Target, a peptide ABC transporter substrate-binding protein: MVVIKKSDWIKFKAVKKQALEKFCTNALAEFEATIHDESLSKHERYLKLYSSVQETDKKLGQIFNGLSRSRASWQMMMIRAEGLVEDEALEEMSEAFREQSTQIRWEDN
Starting binder, a nanobody, numbered sequentially along its chain: QVQLQESGGGLVQAGGSLRLSCAASGSAIKNGVMTWYRQAPGKQREWVATMFFDGRLKYASSVEGRFTLSRDNAKNTVYLQMNSLKPEDTAVYYCNLKRDGKSYWGQGTQVTVSS

The predicted pose of the binder on its target:
Amino acid sequence: MVVIKKSDWIKFKAVKKQALEKFCTNALAEFEATIHDESLSKHERYLKLYSSVQETDKKLGQIFNGLSRSRASWQMMMIRAEGLVEDEALEEMSEAFREQSTQIRWEDN
Amino acid sequence: QVQLQESGGGLVQAGGSLRLSCAASGSAIKNGVMTWYRQAPGKQREWVATMFFDGRLKYASSVEGRFTLSRDNAKNTVYLQMNSLKPEDTAVYYCNLKRDGKSYWGQGTQVTVSS
């Protein structure tokens, strides 16, 4: 496996920052859906919101914790699997880095 | 500037179908989170369905199995296919796009389901 180039590392840091904002946008949209779910009582919405925040925070940690060159391809793989990077940004990365960060799309074990 | 336009509403008998469209200009829908809401007169705004960045689809339990989200990237449009319509589905339907820290709303389209 090729060590990440400095130019790819700089671009990866920008992609990771943008991906975190997209992750949070998804999370906040899910929380808003819960708040407005008229099929649930107010108490049920409260409880679901609490658990949803805890679950999304755990996943946020799994994808985004740590910033090192040794983690970059693995984190990019996770970011790509979650659909959090646009094709245009991915195409600005080197071919080597794109190949190193290729992901199996199915995460259900 | 992002603009959203809903269409496809109308009057339909119970058991019938409609397809709502939400066409966007100024921003690609695939780059945001698209949500359908509805609001009947005198009632709170109700969440209906969401299409997330990752392609996940979620539906309110009241519409799950009857309503289907889809997207046409070439037309920059999200669709809400509504089958087996009930009088309880009567409302103004709004699409919402969240992108780049901002939230955009359409003007709404009326859906009326008669018994």
Every structure and every binding effect described here is a computed prediction; nothing has been measured.

## Variant 1: V33S, F52L, K98H

The mutations V33S (CDR1), F52L (CDR2) and K98H (CDR3), made together in the starting design, leave predicted affinity much lower. In the starting design, binder V33 rests against target N26 and A29, F52 covers N26, A29 and E30, and K98 forms a salt bridge with E32. The model finds no reliable placement for the variant, so its contacts can't be compared. One likely factor is the loss of the aromatic ring at 52, but the three changes are not separated. The starting design remains the working design.

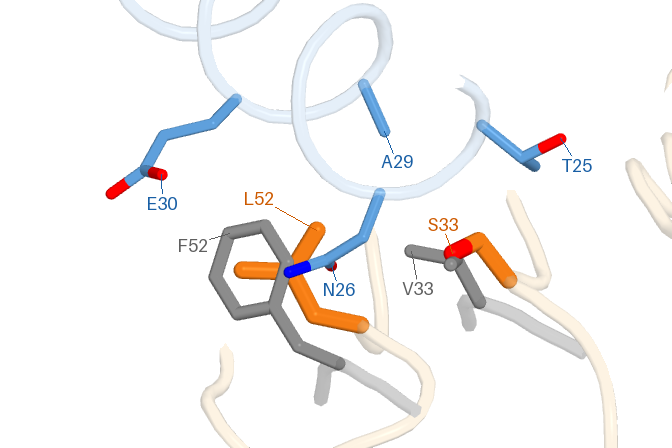
V33S and F52L near target residues T25, N26, A29 and E30, with the old side chains gray, the new ones orange and the target's residues blue. Dashes in these pictures mark polar contacts in a single prediction; a bond that most other predictions lack is treated as absent in the text.

## Variant 2: N31K, V33D, R56I

With N31K and V33D in CDR1 and R56I in CDR2, the variant is predicted to destabilize the complex severely. Binder V33 sits against target N26 and A29, while N31 and R56 only graze E86 and E30. Again no dependable bound arrangement emerges. V33D probably hurts, since it puts a charge where a nonpolar side chain met A29, though the other two mutations may contribute. The working design is unchanged.

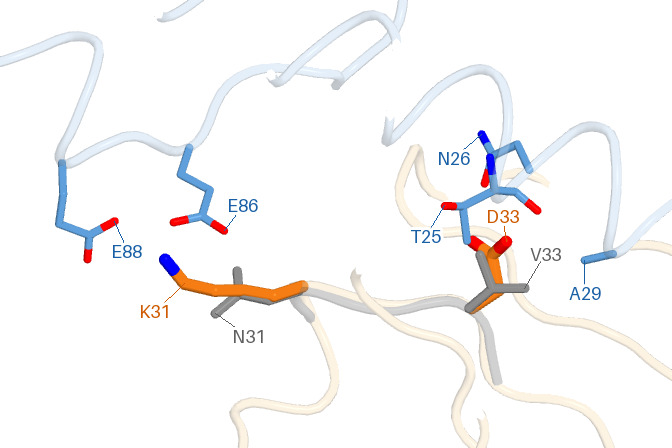
V33D and N31K laid onto the earlier design's pose, near target residues T25, N26, A29, E86 and E88.

## Variant 3: I29V, F53Y, D100P

I29V (CDR1), F53Y (CDR2) and D100P (CDR3) together give higher predicted affinity, and the variant becomes the working design. Binder Y53 keeps everything F53 had: packing on target K22, T25, N26 and L84, and a hydrogen bond from its backbone to N26. Position 29 has no steady contact before or after. Position 100 changes most, from no steady contact to P100 packing on E21 and K22. Elsewhere, binder K30 pairs with D87 and R56 with E30, while Y37 and R45 lose contacts with H36, and E46 loses E38. The new proline contact may help, but the gain belongs to the group.

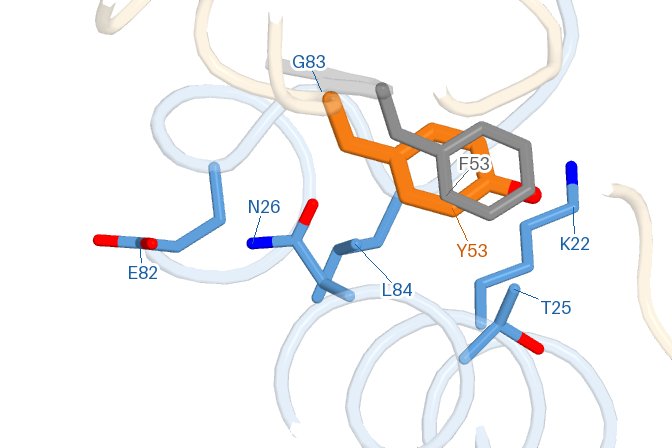
F53Y near target residues K22, T25, N26, E82, G83 and L84.

## Variant 4: D54F

The single CDR2 mutation D54F makes the modelled interaction much weaker. In the working design, binder D54 packs on target E82 and shares a backbone-to-backbone hydrogen bond with it, even though the two acids bring like charges close together. With F54, the model no longer settles on a binding pose. Removing the charge is evidently not enough by itself; a bulky, nonpolar ring probably suits this spot beside a charged residue poorly. D54 stays in the working design.

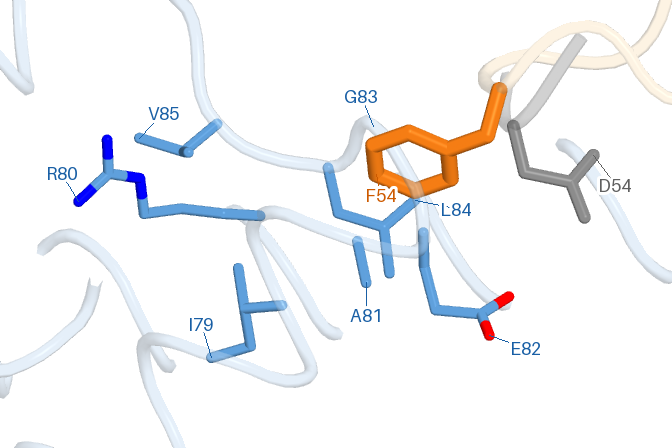
D54F laid onto the earlier design's pose, near target residues I79, R80, A81, E82, G83, L84 and V85.

## Variant 5: D54N

D54N, at the same CDR2 position, gives higher predicted affinity and is carried forward. Binder N54 still packs on target E82, though the backbone hydrogen bond there is gone. Asparagine is nearly the same size as aspartate but uncharged, so relief from the repulsion with E82 is a reasonable explanation. Framework contacts also appear: Y37 packs on H36, E46 packs on E38, and W47 shares a backbone-to-backbone hydrogen bond with H36. Because this is a single mutation, the predicted gain can be assigned to it.

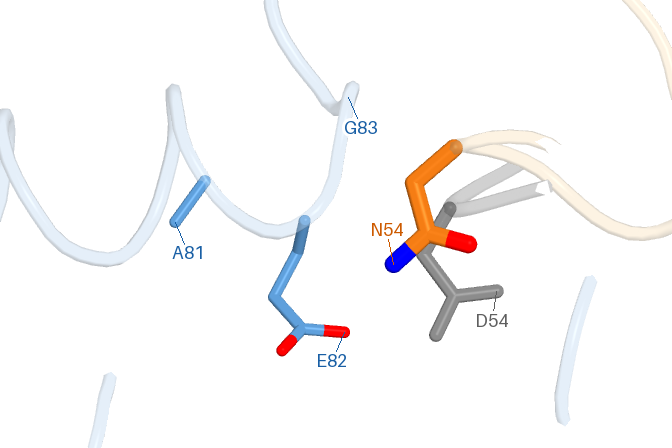
D54N near target residues A81, E82 and G83.

## Variant 6: K30H, F52S, N54Y

K30H in CDR1, combined with F52S and N54Y in CDR2, brings a large drop in predicted affinity. Before the change, binder K30 pairs with target D87, F52 covers N26, A29 and E30, and N54 packs on E82. Afterward, the bound arrangement is too uncertain to read. Serine is far smaller than phenylalanine and has no ring, so lost packing at 52 is a plausible cause, but the trio can't be untangled. The working design stands.

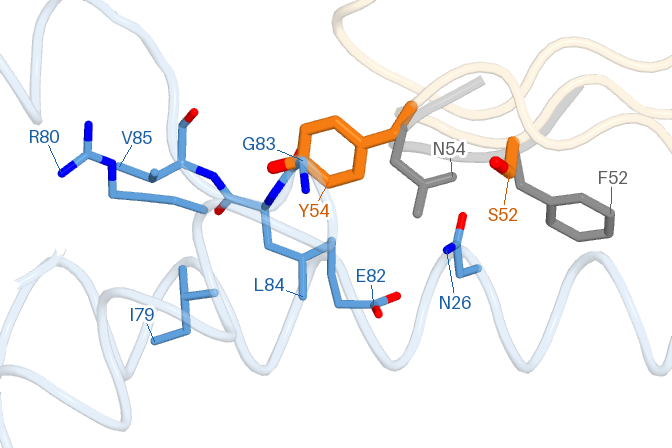
N54Y and F52S laid onto the earlier design's pose, near target residues N26, I79, R80, E82, G83, L84 and V85.

## Variant 7: F52E

F52E, a lone CDR2 mutation, is predicted to destabilize the complex strongly. Binder F52 normally packs on target N26, A29 and E30. In the variant, the nanobody is modelled in a different pose, where E52 packs on Q103 instead. Glutamate swaps an aromatic ring for a negative charge, and that charge would probably be unwelcome next to E30. F52 is retained.

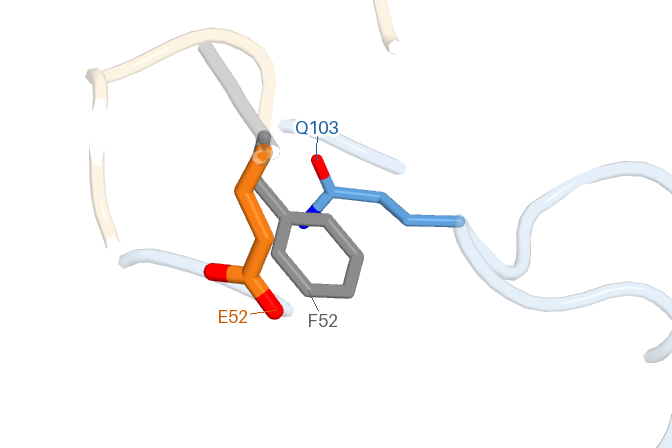
F52E, with the old binder laid onto the new pose, near target residue Q103.

## Variant 8: K98R, P100D, K102G

Three CDR3 mutations, K98R, P100D and K102G, together lower predicted affinity. Binder R98 keeps the salt bridge with target E32 that K98 made, and also packs on T25. Position 102 has no steady contact in either version. The visible loss is at 100: P100 packs on E21 and K22, whereas D100 only brushes K22. That lost packing may explain the result, though the mutations are not tested apart. The working design keeps K98, P100 and K102.

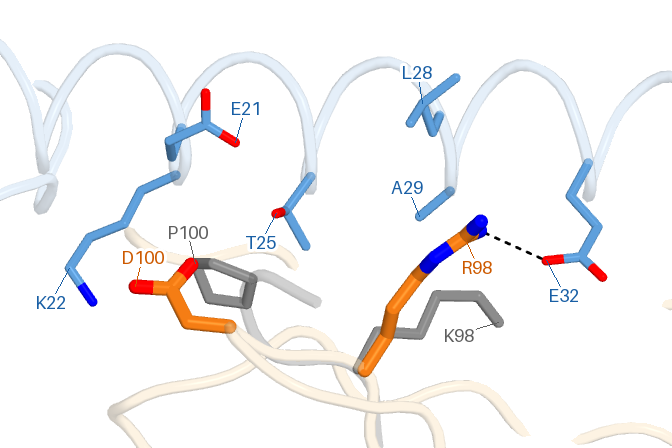
K98R and P100D near target residues E21, K22, T25, L28, A29 and E32.

## Variant 9: K98A, R99N, G101D, K102G

K98A, R99N, G101D and K102G, all in CDR3, together make the modelled interaction stronger, and the variant becomes the working design. The contacts don't explain why. Binder K98 gives up its salt bridge with target E32, leaving A98 with a slight touch on T25, and Y37 loses its hydrogen bond to E32. N99 touches T25 as lightly as R99 did, and positions 101 and 102 have no steady contact before or after. The lesson is limited but useful: a visible salt bridge is not always one the prediction depends on.

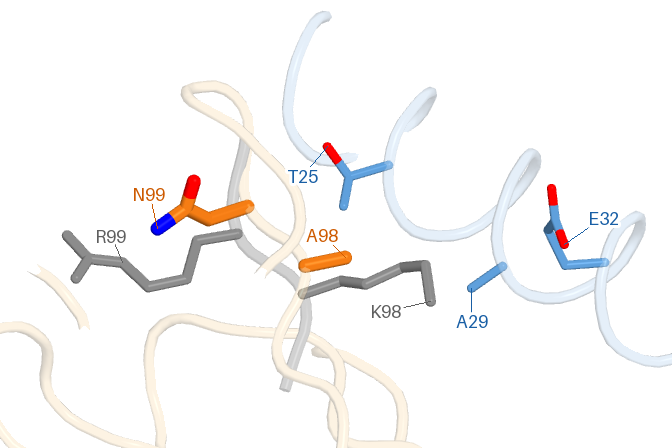
K98A and R99N near target residues T25, A29 and E32.

## Variant 10: F52D

The single mutation F52D lowers predicted affinity. Binder D52 still packs on target N26 but no longer on A29 or E30, and R56 loses its salt bridge with E30. There are gains elsewhere: R45 forms a salt bridge with E32 and a backbone hydrogen bond to H36, and Y37 packs on E32. These evidently don't compensate. As with glutamate, a negative charge near E30 is a likely problem. F52 stays.

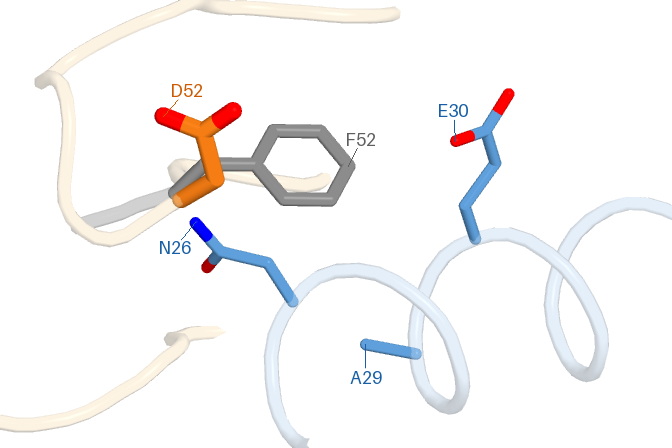
F52D near target residues N26, A29 and E30.

## Variant 11: F52Y, R56N, K58N, A98T

F52Y, R56N and K58N in CDR2, with A98T in CDR3, give a weaker modelled interaction. Binder Y52 remains on target N26 and E30 but leaves A29. R56 and K58 both had salt bridges with E30; N56 and N58 make no steady contact. T98 packs on T25, and R45 gains a salt bridge with E32. Losing two positive charges opposite E30 is the clearest likely cost, although F52Y and A98T could also matter. The working design does not change.

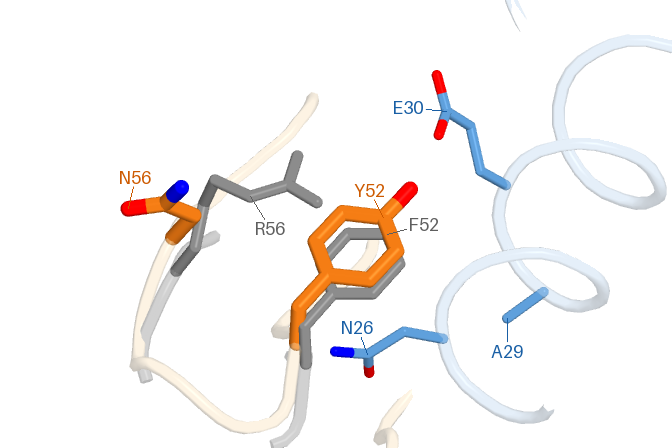
F52Y and R56N near target residues N26, A29 and E30.

## Variant 12: A28S, G32A, A98R, P100D

A28S and G32A in CDR1, with A98R and P100D in CDR3, together reduce predicted affinity. Positions 28 and 32 have no steady target contact in either version. Binder R98 packs on target T25 and forms a salt bridge with E32, and D100 forms one with K22. Yet D100 also loses the packing on E21 and lies close to E86, another acid. That repulsion may offset the new attractions, but the four mutations remain entangled. The working design is kept.

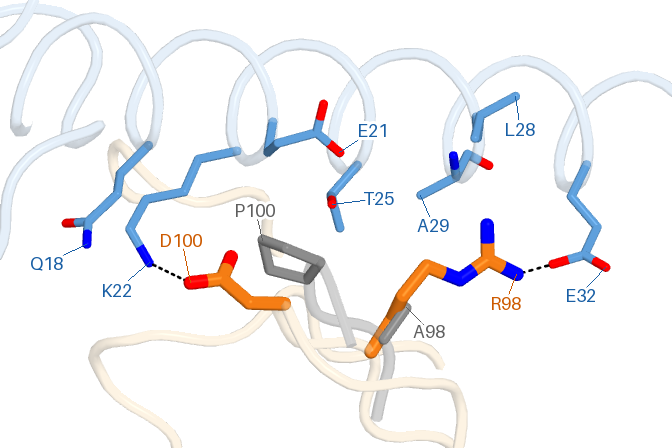
P100D and A98R near target residues Q18, E21, K22, T25, L28, A29 and E32.

## Variant 13: Y53Q

Y53Q, alone in CDR2, is predicted to destabilize the complex. Binder Y53 packs on target K22, T25, N26 and L84, and its backbone hydrogen-bonds to N26. Q53 packs only on N26, while its side chain hydrogen-bonds to the backbone of K22 and it keeps a hydrogen bond to N26. N54 also gains one to E82, but F52 loses A29. Polar contacts probably don't replace the broad packing of an aromatic ring here. Y53 remains.

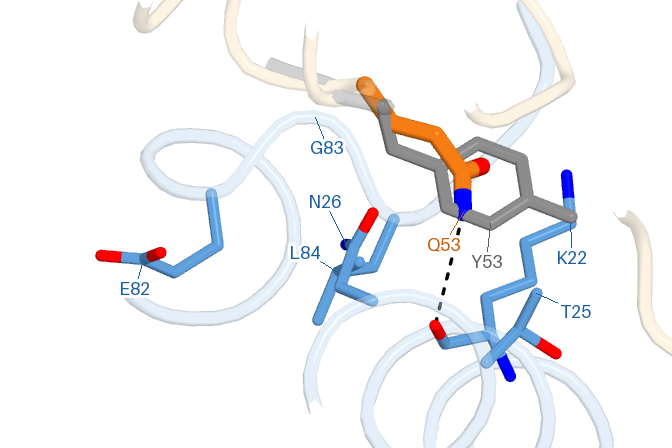
Y53Q near target residues K22, T25, N26, E82, G83 and L84.

## Variant 14: Y53V

Y53V, at the same position, causes a large fall in predicted affinity. The model can't place this variant with any certainty, so the fate of the contacts with target K22, T25, N26 and L84 is unknown. Valine is nonpolar but small and has no ring, so it probably can't fill the role of binder Y53. The working design is unchanged.

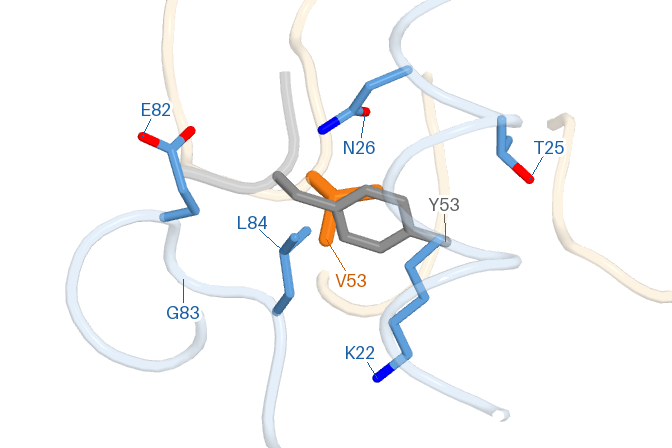
Y53V near target residues K22, T25, N26, E82, G83 and L84.

## Variant 15: N31K, V33N, F52M

N31K and V33N in CDR1, joined by F52M in CDR2, make the modelled interaction much weaker. In the working design, binder N31 packs on target E86, V33 on T25, N26 and A29, and F52 on N26, A29 and E30. No trustworthy pose replaces these contacts. Methionine is nonpolar but not aromatic, and asparagine is polar where valine was not; either could hurt, and the group can't say which. All three original residues stay.

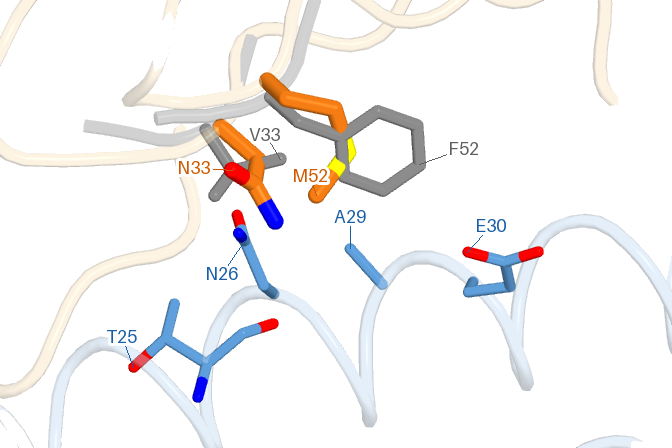
F52M and V33N laid onto the earlier design's pose, near target residues T25, N26, A29 and E30.

## Variant 16: Y53I, N54K, K58I, P100T

Y53I, N54K and K58I in CDR2, plus P100T in CDR3, lower predicted affinity. Binder I53 holds target K22 and N26, including the backbone hydrogen bond, but loses T25 and L84. K54 packs on E82, and its side chain hydrogen-bonds to the backbone of A81. T100 matches P100's contacts, and N31 gains a hydrogen bond to E86. K58I, however, ends the salt bridge with E30. The lost ring and lost charge are both plausible causes. The working design holds.

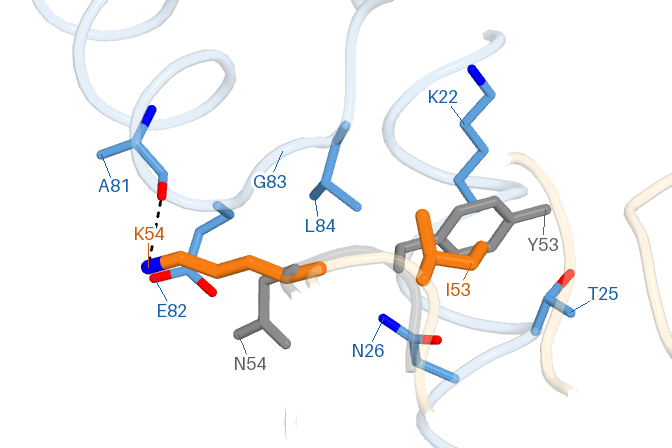
Y53I and N54K near target residues K22, T25, N26, A81, E82, G83 and L84.

## Variant 17: F52V, Y53V, N54L, P100L

F52V, Y53V and N54L in CDR2, with P100L in CDR3, are together predicted to destabilize the complex strongly. The binder's position on the target is again unresolved. Y53V alone already brought a large predicted loss, so it could account for much of this one; what the other three add can't be judged. The working design is retained.

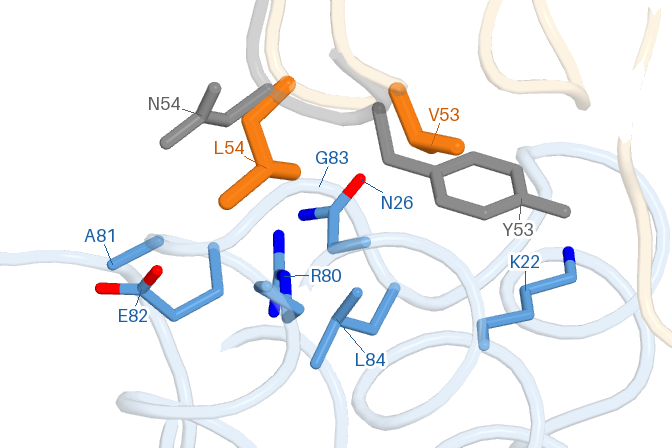
Y53V and N54L laid onto the earlier design's pose, near target residues K22, N26, R80, A81, E82, G83 and L84.

## Variant 18: Y53L, A98L, N99H

Y53L in CDR2, with A98L and N99H in CDR3, sharply lowers predicted affinity. Binder L53 keeps target K22, N26 and the backbone hydrogen bond, but not T25 or L84. L98 gains packing on T25, L28 and A29, H99 touches T25 lightly as N99 did, and R45 pairs with E32. N31 loses E86. Losing the ring at 53 is a likely contributor, but these mixed changes don't fully explain so large a drop. Nothing is carried forward.

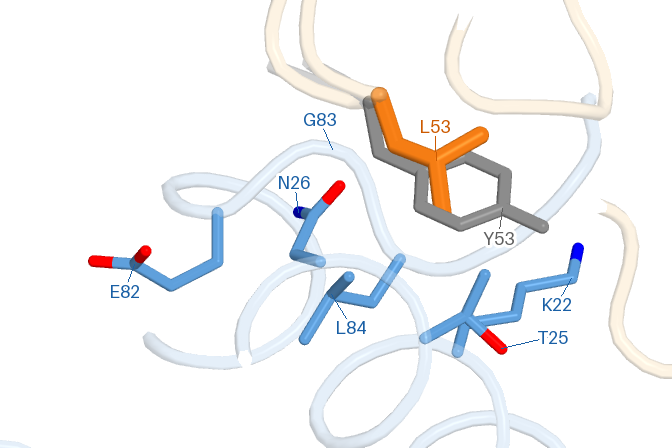
Y53L near target residues K22, T25, N26, E82, G83 and L84.

## Variant 19: Y53E, N54K, N99Q

Y53E and N54K in CDR2, with N99Q in CDR3, leave the modelled interaction much weaker. Binder E53 forms a salt bridge with target K22, packs on it and hydrogen-bonds to N26, but loses T25 and L84. K54's side chain hydrogen-bonds to the backbone of E82, and Q99 still only skims T25. The pose shifts: Y37 trades H36 for E32, N31 loses E86, and V33 loses T25. One salt bridge probably can't replace the ring's packing. The working design stays as it was.

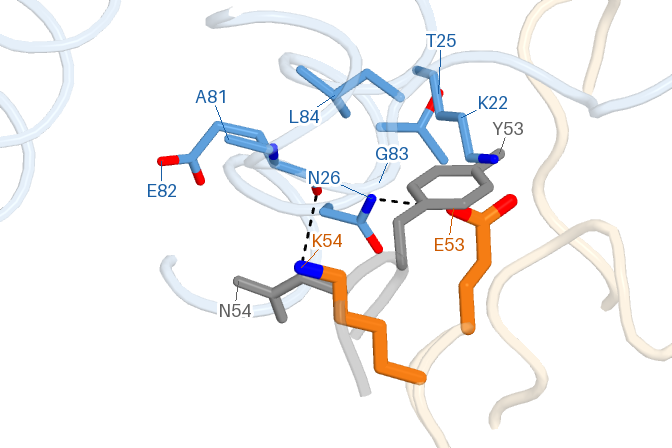
Y53E and N54K near target residues K22, T25, N26, A81, E82, G83 and L84.

## The best design and its lessons

The best design overall is variant 9, whose predicted affinity is much higher than the starting design's: QVQLQESGGGLVQAGGSLRLSCAASGSAVKNGVMTWYRQAPGKQREWVATMFYNGRLKYASSVEGRFTLSRDNAKNTVYLQMNSLKPEDTAVYYCNLANPDGSYWGQGTQVTVSS

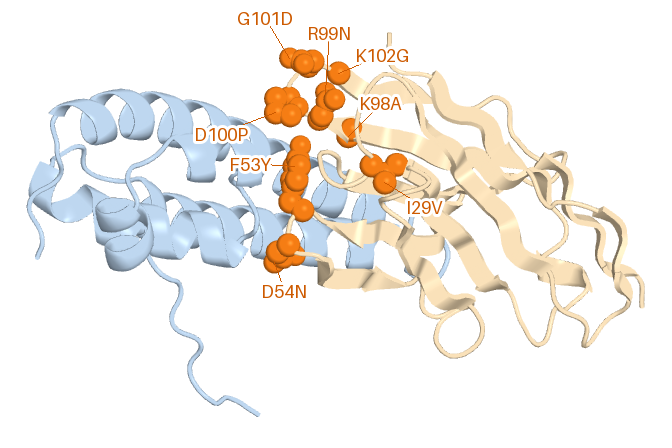
The whole final complex, with the target pale blue, the binder pale orange and the side chains that differ from the start as orange spheres.

The predictions favor an aromatic core in CDR2. Binder F52 covers target N26, A29 and E30, and no replacement improves it; acids fail there even alone. Y53 spans K22, T25, N26 and L84, and neither glutamine nor valine substitutes for it. Whether tyrosine beats phenylalanine at 53 is not isolated.

Beside E82, position 54 favors a small, uncharged, polar side chain: asparagine is predicted to be better than aspartate, and phenylalanine much worse. Opposite E30, positive charges at 56 and 58 look valuable, though they were lost only alongside other mutations.

Other lessons are more tentative. Position 33 seems to want a small nonpolar residue near A29, and proline at 100 packs well on E21 and K22, but neither was tested alone. At 98, a salt bridge with E32 appears dispensable. Framework residues Y37, R45, E46, W47 and S61 add contacts with the loop around H36 and S39, and were never varied.

What the predictions advise against is acid near E30, bulk at 54, and giving up the ring at 52 or 53 for a few new polar contacts.